# Mutating a nanobody against an SCP2 domain-containing protein

The target is an SCP2 domain-containing protein from Actinomycetota: MPQFLSPQWLTALNQAATQHPGLDDHQKPLTVGYRITDGPHWCIAFTPGAVQVLTDPTPDQDVWFITDRHTASQMAAGTLDPLAAIIDGSMTLGGDPRRLTENQAVADQLSSLLADVPQD

The starting binder is a nanobody, numbered sequentially along its chain: QVQLQESGGGLVQAGGSLRLSCAASGSFDLIFLMGWYRQAPGKQRELVAHSTFSGSTKYADSVKGRFTISRDNAKNTVYLQMNSLKPEDTAVYYCNALVMWYGEPAKLYWGQGTQVTVSS

In silico complex, binder last:
């Protein structure tokens, strides 16, 4: 299994992303950014019919999160609620999260994708 | 630049009801999350309930079925209806809000608190 947050882990995350349907044909593209302060940066791009993980260059992000390896690991394992992390200050939120909270299909795909990739 | 003002606290007998209000004022683009926390003497502050802009809610187990959070987005106000109050509910109740300006990191603001005392 690839090490969590390694380049190989990000490749595995992108491979898992291809199993998700992305957006409906009428929806505008949505990009969710992640920055790990002691690790990598990436984004997850949702477009009609596709979900992709992009690492370099990263596009402008509609919603973005800044956190550290520890917090990211807890969320990936499903043991930390992202809202709790934002409230306690271990994760910073920016952009416009309504694109996530108002689209349950996107929220479900994102949550499933982040939960499904194994970590060592 | 953002102020939270709680109201509605007080003294009530066990089995009684209170309704708390918290109004946000100031300059911002969006209040993504509004919530209520409480702190009894000598204890840590704990979540009571929160509500996102899109209407998703979460409650502490100890208040489920007795407390109801609601939100008026037009007034930037959150309410906590507290029914079937118990002496264990005695605490200072704090409102909080996760406030956003597009293009900037979100910030969490806290009110000054309102005392709720439930006598037996």
């Amino acid at each position: 299994m690839p090490q969590f947050l390694s380049p190989q882990w990000l490749t595995a995350l992108n491979q898992a992303a291809t199993q998700h349907p992305g957006l409906d044909d009428h929806q505008k593209p949505l990009t969710v950014g992640y920055r790990i302060t002691d690790g990598p940066h990436w984004c997850i791009a949702f477009t009609p019919g596709a979900v992709q993980v992009l690492t370099d260059p990263t596009p402008d992000q509609d919603v973005w999160f800044i956190t550290d390896r520890h917090t990211a690991s807890q969320m990936a394992a499903g043991t930390l609620d992202p809202l709790a992390a934002i409230i306690d200050g271990s994760m910073t939120l920016g952009g416009d999260p309504r694109r996530l909270t108002e689209n349950q299909a996107v929220a479900d795909q994102l949550s499933s994708l982040l939960a499904d990739v194994p970590q060592d | 630049q953002v102020q939270l003002q709680e109201s509605g606290g007080g003294l009530v007998q066990a089995g009684g009801s209170l309704r708390l209000s918290c109004a946000a004022s100031g300059s911002f683009d969006l209040i993504f999350l509004m919530g209520w926390y409480r702190q009894a003497p000598g204890k840590q502050r704990e979540l009571v309930a929160h509500s996102t802009f899109s209407g998703s809610t979460k409650y502490a187990d100890s208040v489920k079925g007795r407390f109801t959070i609601s939100r008026d987005n037009a007034k930037n106000t959150v309410y906590l209806q507290m029914n079937s109050l118990k002496p264990e509910d005695t605490a200072v109740y704090y409102c909080n809000a996760l406030v956003m300006w597009y293009g900037e990191p979100a910030k969490l603001y806290w009110g000054q608190g309102t005392q709720v005392t439930v006598s037996s």

Every structure and binding outcome described here is a computational prediction, not a measurement.

## The CDR3 backbone

The binder's A106, in CDR3, makes a backbone-to-backbone hydrogen bond with L93, on a strand of the target. Does A106→G disrupt the binder's association with the target?

No, association is predicted to improve, and this design becomes the reference, the best so far and the basis for further mutations. G106 keeps the same hydrogen bond. Glycine has no methyl group and allows more backbone angles, which may let the loop settle more easily against the strand.

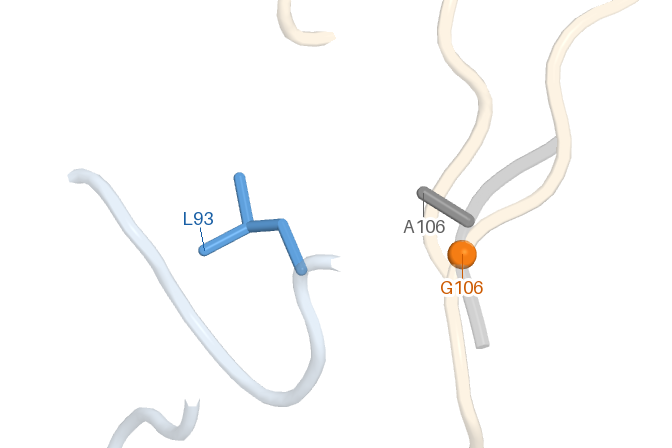
A106→G beside target L93, with the old side chain in gray, the new one in orange and target residues in blue. In every panel, a dashed line is a polar contact in that particular model; the discussion ignores those that don't recur across predictions.

## CDR1 and CDR3 side chains

Consider L30→Y, which replaces a CDR1 leucine resting against target P97 and R98. Does it raise, lower or preserve binding?

It lowers predicted binding, so L30 stays. Y30 hydrogen-bonds to target D96 and still meets R98, which the binder's F32 now touches too. However, position 30 loses its contact with target P97, and the larger ring may fit this spot less well.

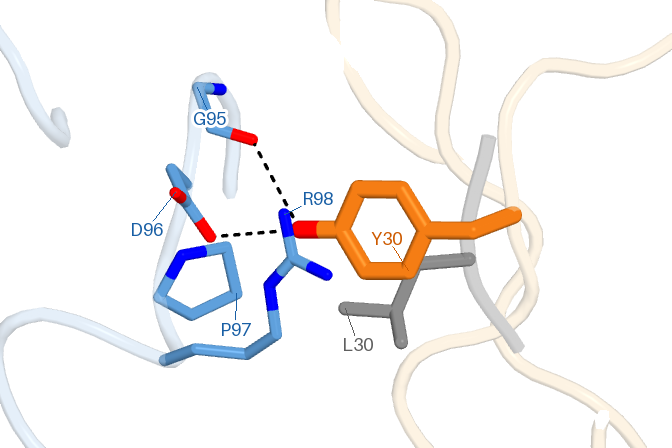
L30→Y with target G95, D96, P97 and R98.

Binder L30 lies against target P97 and R98, while M100, in CDR3, covers target L93, G94 and P97. Does combining L30→G with M100→W leave binding unchanged?

No, predicted binding drops sharply, and neither mutation is kept. The design has no reliable placement on the target. Removing the leucine may cost packing, and tryptophan may crowd the strand, but their effects cannot be separated.

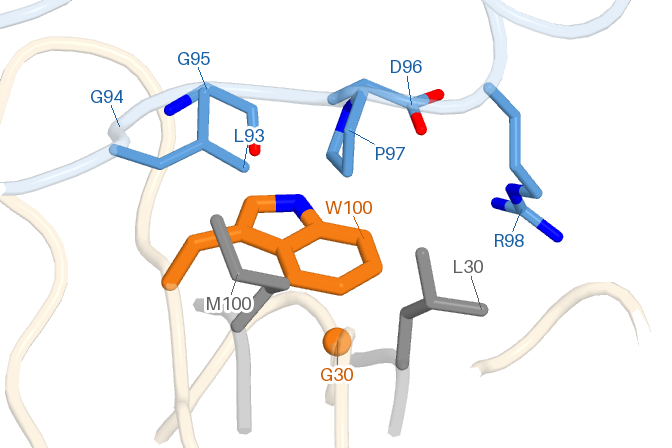
M100→W and L30→G with the target stretch from L93 to R98.

E104, in the binder's CDR3, only grazes target W64, G94 and G95. Does E104→M make the association less stable?

Yes, the modelled association becomes much less stable, and E104 stays. No convincing complex emerges. The glutamate's faint contacts do not explain so large a loss.

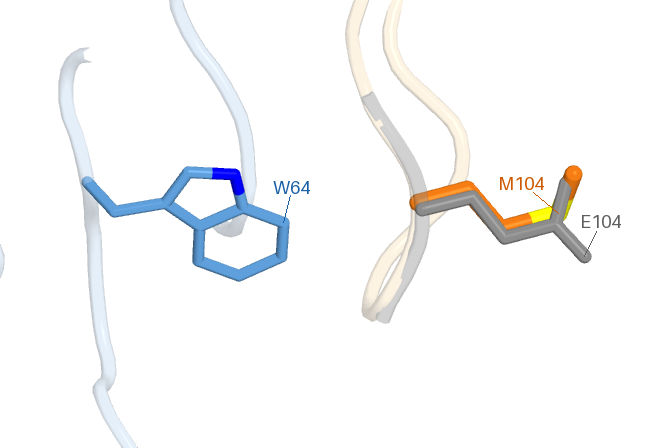
E104→M near target W64.

The binder's L98, early in CDR3, sits against I86 on a target helix. Does L98→I reduce affinity?

Yes, it greatly reduces predicted affinity, and the leucine is retained. The binder's position becomes uncertain. Isoleucine is similar in size and hydrophobicity but branches closer to the backbone, so shape probably matters here.

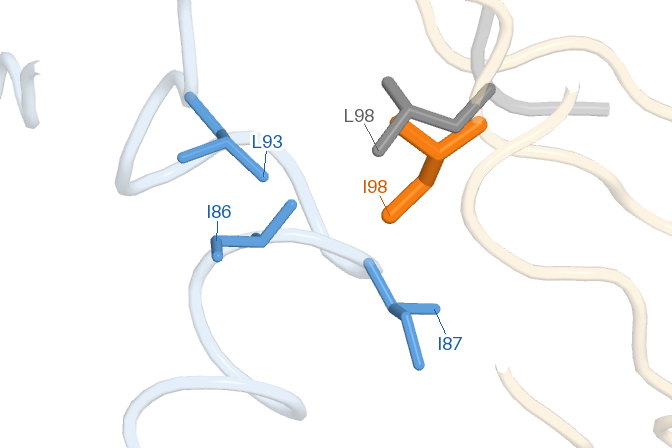
L98→I with target I86, I87 and L93.

F32, in the binder's CDR1, sets its ring against target L93, P97 and T101. Does F32→R disrupt the association?

Yes, severe disruption is predicted, and the reference stands. There is no dependable bound arrangement to inspect, but a charged arginine seems poorly suited to this largely nonpolar patch, where it would shed water with little compensation.

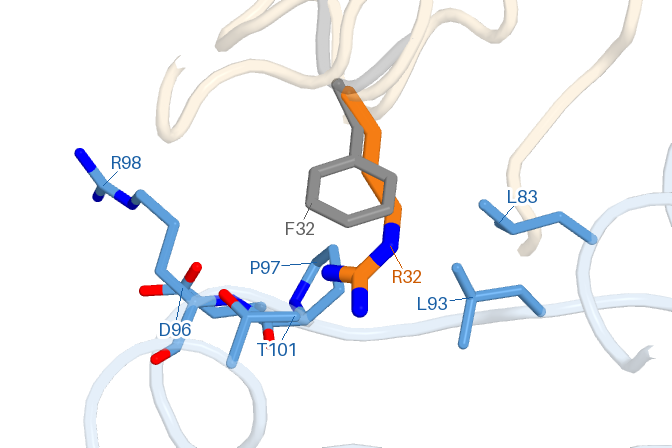
F32→R, laid onto the earlier design's pose, with target residues including L83, L93, P97 and T101.

Consider L30→Q together with Y102→K. Binder L30 touches target P97 and R98, while Y102, in CDR3, lies on target G95 and D96 and hydrogen-bonds to R98. Does the pair raise, lower or preserve binding?

It lowers computed binding and is set aside. Q30 stays against target R98 and hydrogen-bonds to both D96 and R98, but K102 finds no lasting contact. Losing the tyrosine's contacts may outweigh the new bonds, though either mutation could be responsible.

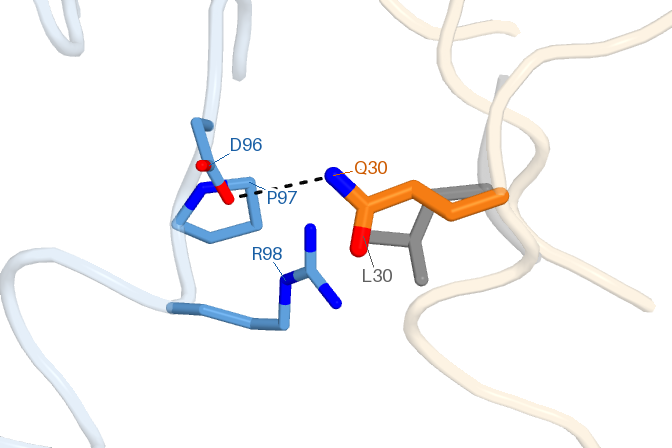
L30→Q with target D96, P97 and R98.

F32→Y adds a hydroxyl to the binder ring that meets target L93, P97 and T101. Does it leave binding unchanged?

No, predicted binding falls steeply, so F32 remains. The binder can no longer be placed with confidence. Since arginine also fares badly here, the patch seems to need a nonpolar side chain and may have no room for even one extra oxygen.

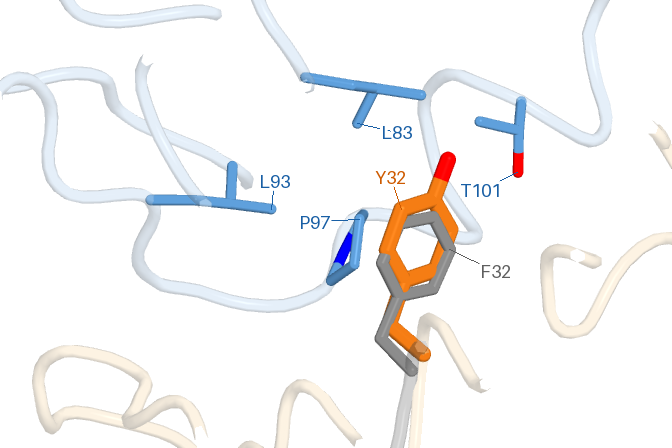
F32→Y with target L83, L93, P97 and T101.

Does L98→M, replacing the binder leucine that leans on target I86, make the association less stable?

Yes, it is predicted to be far less stable, and L98 stays. No trustworthy binding geometry is found. Neither flexible methionine nor isoleucine can stand in, which suggests that leucine's particular shape supports the contact or the loop itself.

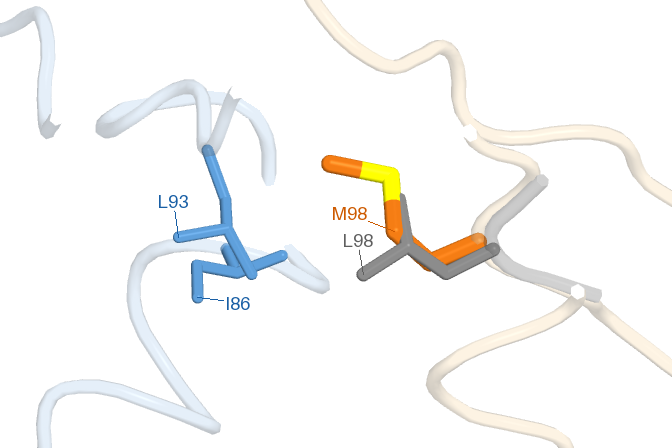
L98→M beside target I86 and L93.

## The CDR3 tip and the flanking contacts

The binder's P105, in CDR3, only brushes target W64, T92, L93 and G94. Does P105→D reduce affinity?

No, it raises predicted affinity greatly, and D105 joins G106 in the reference. The aspartate hydrogen-bonds to target W64 and rests against T92, while binder E104 gains a backbone-to-backbone hydrogen bond with target G95. A salt bridge between binder K58 and target D81 is lost. The mutation probably helps by giving the tryptophan a polar partner and freeing the loop to follow the target strand.

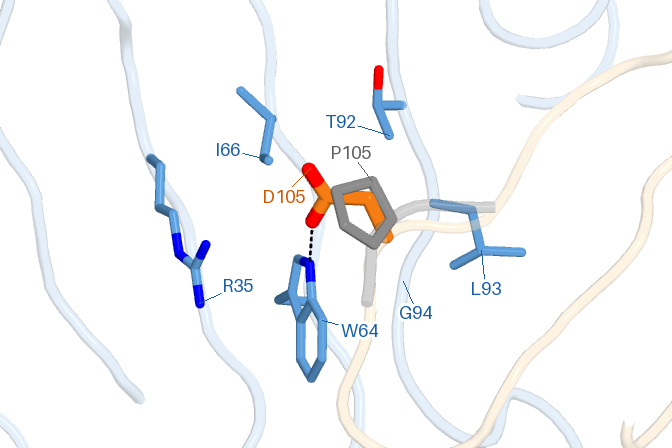
P105→D with target residues including W64, I66, T92 and G94.

Binder F53, in CDR2, lies against target R98, and L108, in CDR3, against target I87. Do F53→Y and L108→V together disrupt the association?

No, they promote it in the prediction, and both enter the reference. Y53 keeps the contact with target R98, while V108 reaches target I86 as well as I87. The compact valine may nestle better against the helix, but neither mutation can be credited alone.

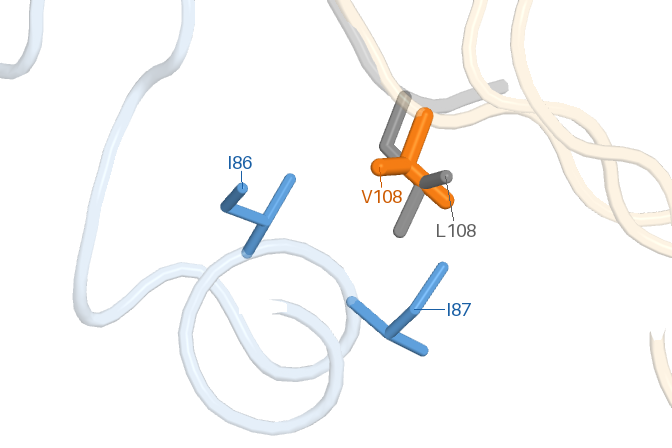
L108→V with target I86 and I87.

In this reference, binder E104 pairs its backbone with that of target G95. Consider E104→M in this setting. Does it raise, lower or preserve binding?

It roughly preserves predicted binding, and the reference keeps E104. M104 makes the same hydrogen bond, which needs no particular side chain. This mutation is very costly in the earlier setting, so the intervening changes may have made the interface more tolerant.

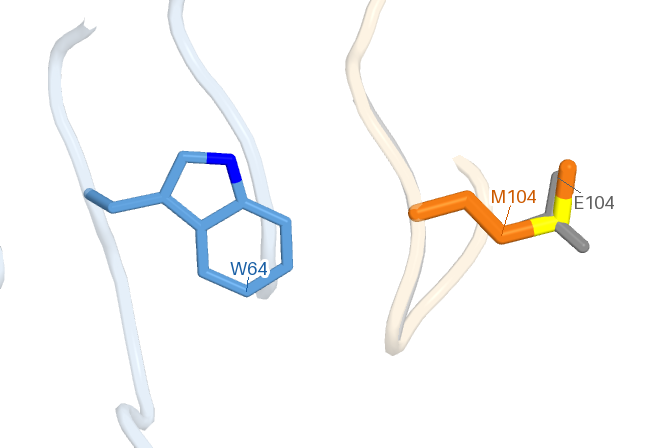
E104→M in the updated reference, with target W64.

Binder D105 hydrogen-bonds to target W64 and touches T92. Does the reversal D105→P leave binding unchanged?

No, modelled binding goes down, and D105 stays. Proline leans on target W64 without a hydrogen bond, and the backbone link between binder E104 and target G95 disappears. This supports the idea that position 105 also shapes the neighboring backbone.

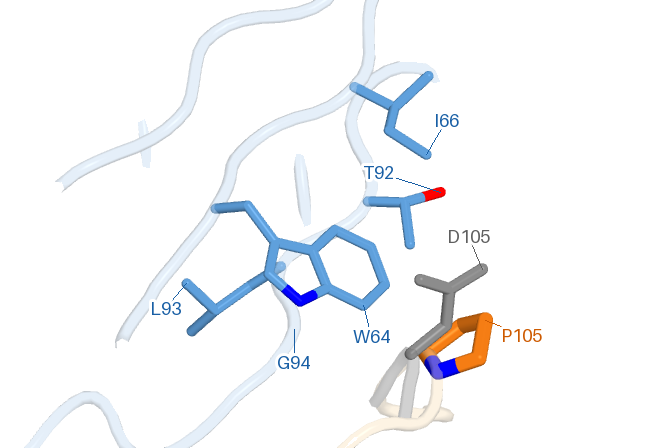
D105→P with target W64, I66, T92, L93 and G94.

Does D105→S, replacing the same binder aspartate at target W64 and T92, make the association less stable?

Yes, predicted stability falls, and the aspartate is retained. Serine makes only glancing contact with target W64, I66 and T92 through G94. Removing proline is apparently not enough, and aspartate's longer reach and carboxylate probably matter too.

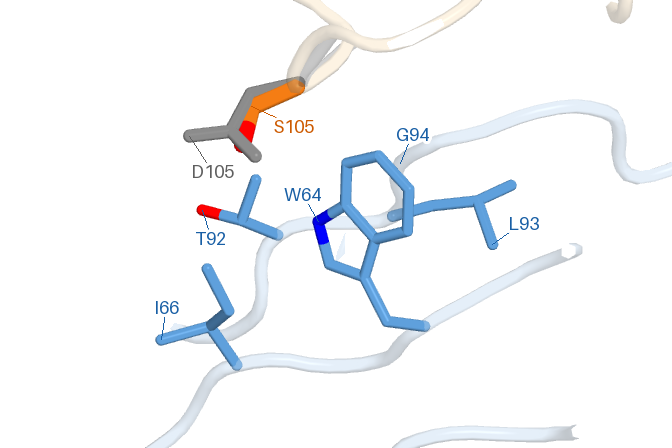
D105→S with target W64, I66, T92, L93 and G94.

## Around target R98 and I87

Binder L30 still rests on target P97 and R98. Does L30→D reduce affinity?

No, expected affinity is about the same, and the reference keeps L30. D30 forms a salt bridge with target R98 in place of the leucine's packing. The charge pairing may just repay what is lost.

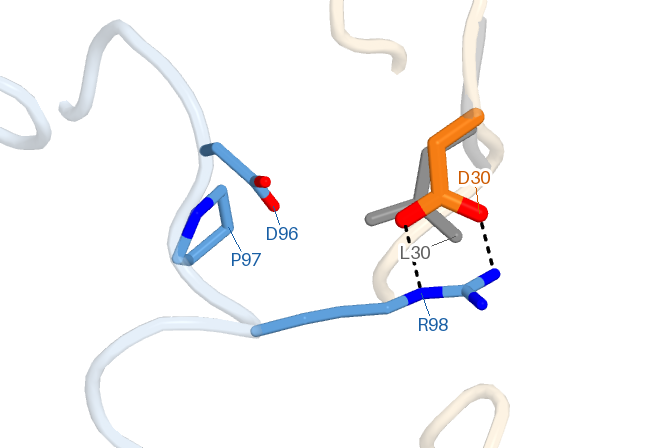
L30→D with target D96, P97 and R98.

The binder's V108 touches both I86 and I87 on the target helix. Does V108→W disrupt the association?

Yes, the predicted association weakens, so V108 stays. W108 meets only target I87, and the surrounding contacts shift. Binder L33 gains target I86, binder L47 gains target I87, and binder Y37 hydrogen-bonds to the I87 backbone. Meanwhile binder L98, D105 and W110 lose their packing against target I86, T92 and I87, respectively. The bulky ring seems to push the interface into a poorer arrangement.

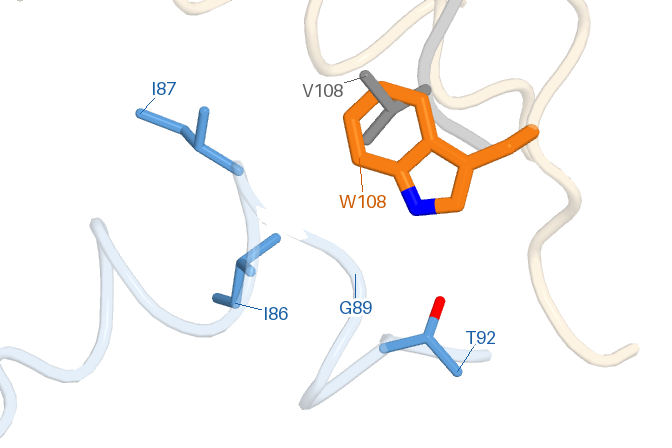
V108→W with target I86, I87, G89 and T92.

Consider N96→I at the base of the binder's CDR3, where the asparagine scarcely reaches target I87. Does it raise, lower or preserve binding?

It preserves computed binding, more or less, and is not carried forward. I96 packs against target I87 and binder L33 picks up target L83, but binder V108 loses its contact with I87. One hydrophobic contact may simply be replacing another.

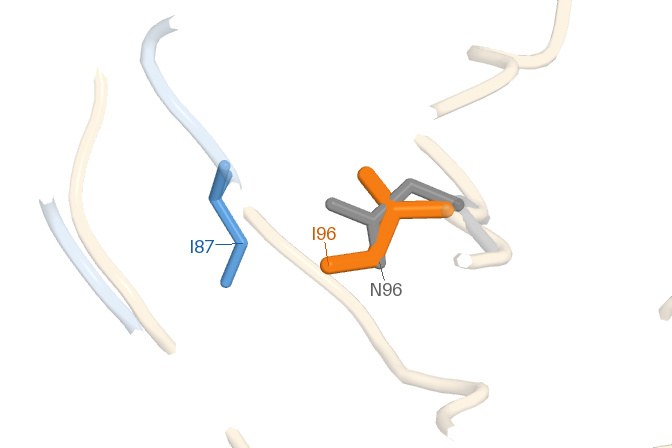
N96→I beside target I87.

## The CDR3 glycines along the target strand

Binder G103 lightly touches target W64 and G95, and binder G106 pairs its backbone with target L93. Do G103→T and G106→N together leave binding unchanged?

No, predicted binding is far weaker, and both glycines stay. The design has no well-defined position on the target. Added side chains may crowd the strand or restrict the loop's turn, though the loss cannot be assigned to either mutation.

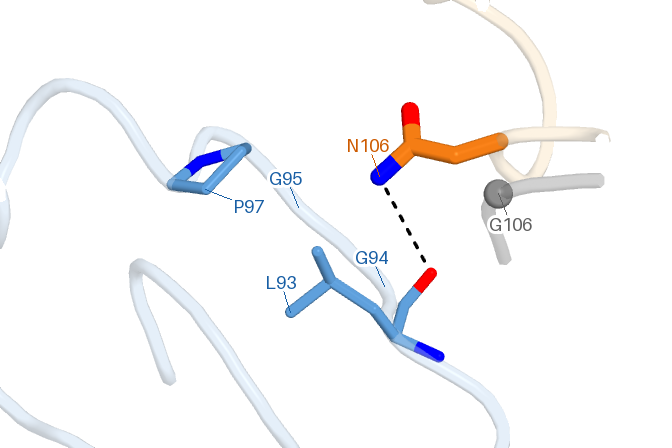
G106→N with target L93, G94, G95 and P97.

Does G106→S, at the binder glycine whose backbone bonds to target L93, make the association less stable?

Yes, the modelled association is less stable, and G106 remains. Serine keeps that bond and adds another to the L93 backbone, while binder L30 loses contact with target P97. Alanine also trails glycine here, so small size or backbone freedom seems worth more than an extra hydrogen bond.

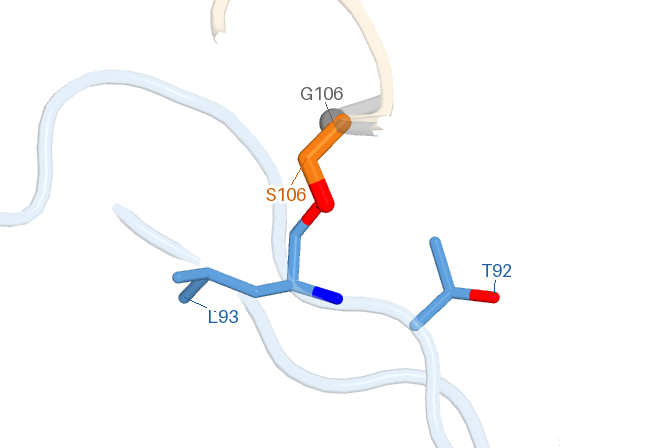
G106→S with target T92 and L93.

## The whole interface

The best design carries F53→Y, P105→D, A106→G and L108→V. It is predicted to bind far better than the starting nanobody, with a confidently modelled interface.

Its sequence is: QVQLQESGGGLVQAGGSLRLSCAASGSFDLIFLMGWYRQAPGKQRELVAHSTYSGSTKYADSVKGRFTISRDNAKNTVYLQMNSLKPEDTAVYYCNALVMWYGEDGKVYWGQGTQVTVSS

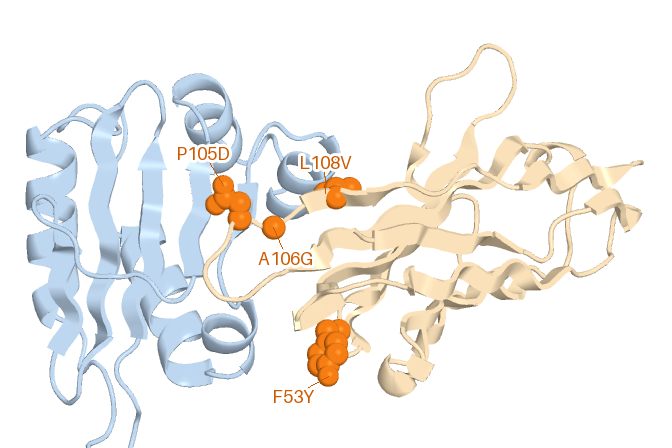
The final complex, with the target in pale blue, the binder in pale orange and side chains that differ from the start as orange spheres.

What does this target want from a binder?

The predictions favor a CDR3 that pairs backbone to backbone with the target, through binder position 106 to target L93 and position 104 to target G95. They prefer glycine at 106 and aspartate at 105, where it hydrogen-bonds to target W64.

They also favor closely fitted nonpolar side chains. Binder F32 and M100 cover target L93 and P97, while binder L98 and V108 meet the helix at target I86 and I87, supported by binder L33, Y37 and W110. Near target D96 and R98, the best design has tyrosines at binder positions 102 and 53. These tyrosines and M100 are changed only in paired mutations, so their individual value is uncertain. Binder position 30 accepts leucine or aspartate.

The predictions argue against polar groups at binder position 32, isoleucine or methionine at 98, large rings at 30 or 108, proline or serine at 105, and even small side chains at 106. On this surface, they reward a new hydrogen bond mainly when the surrounding fit survives.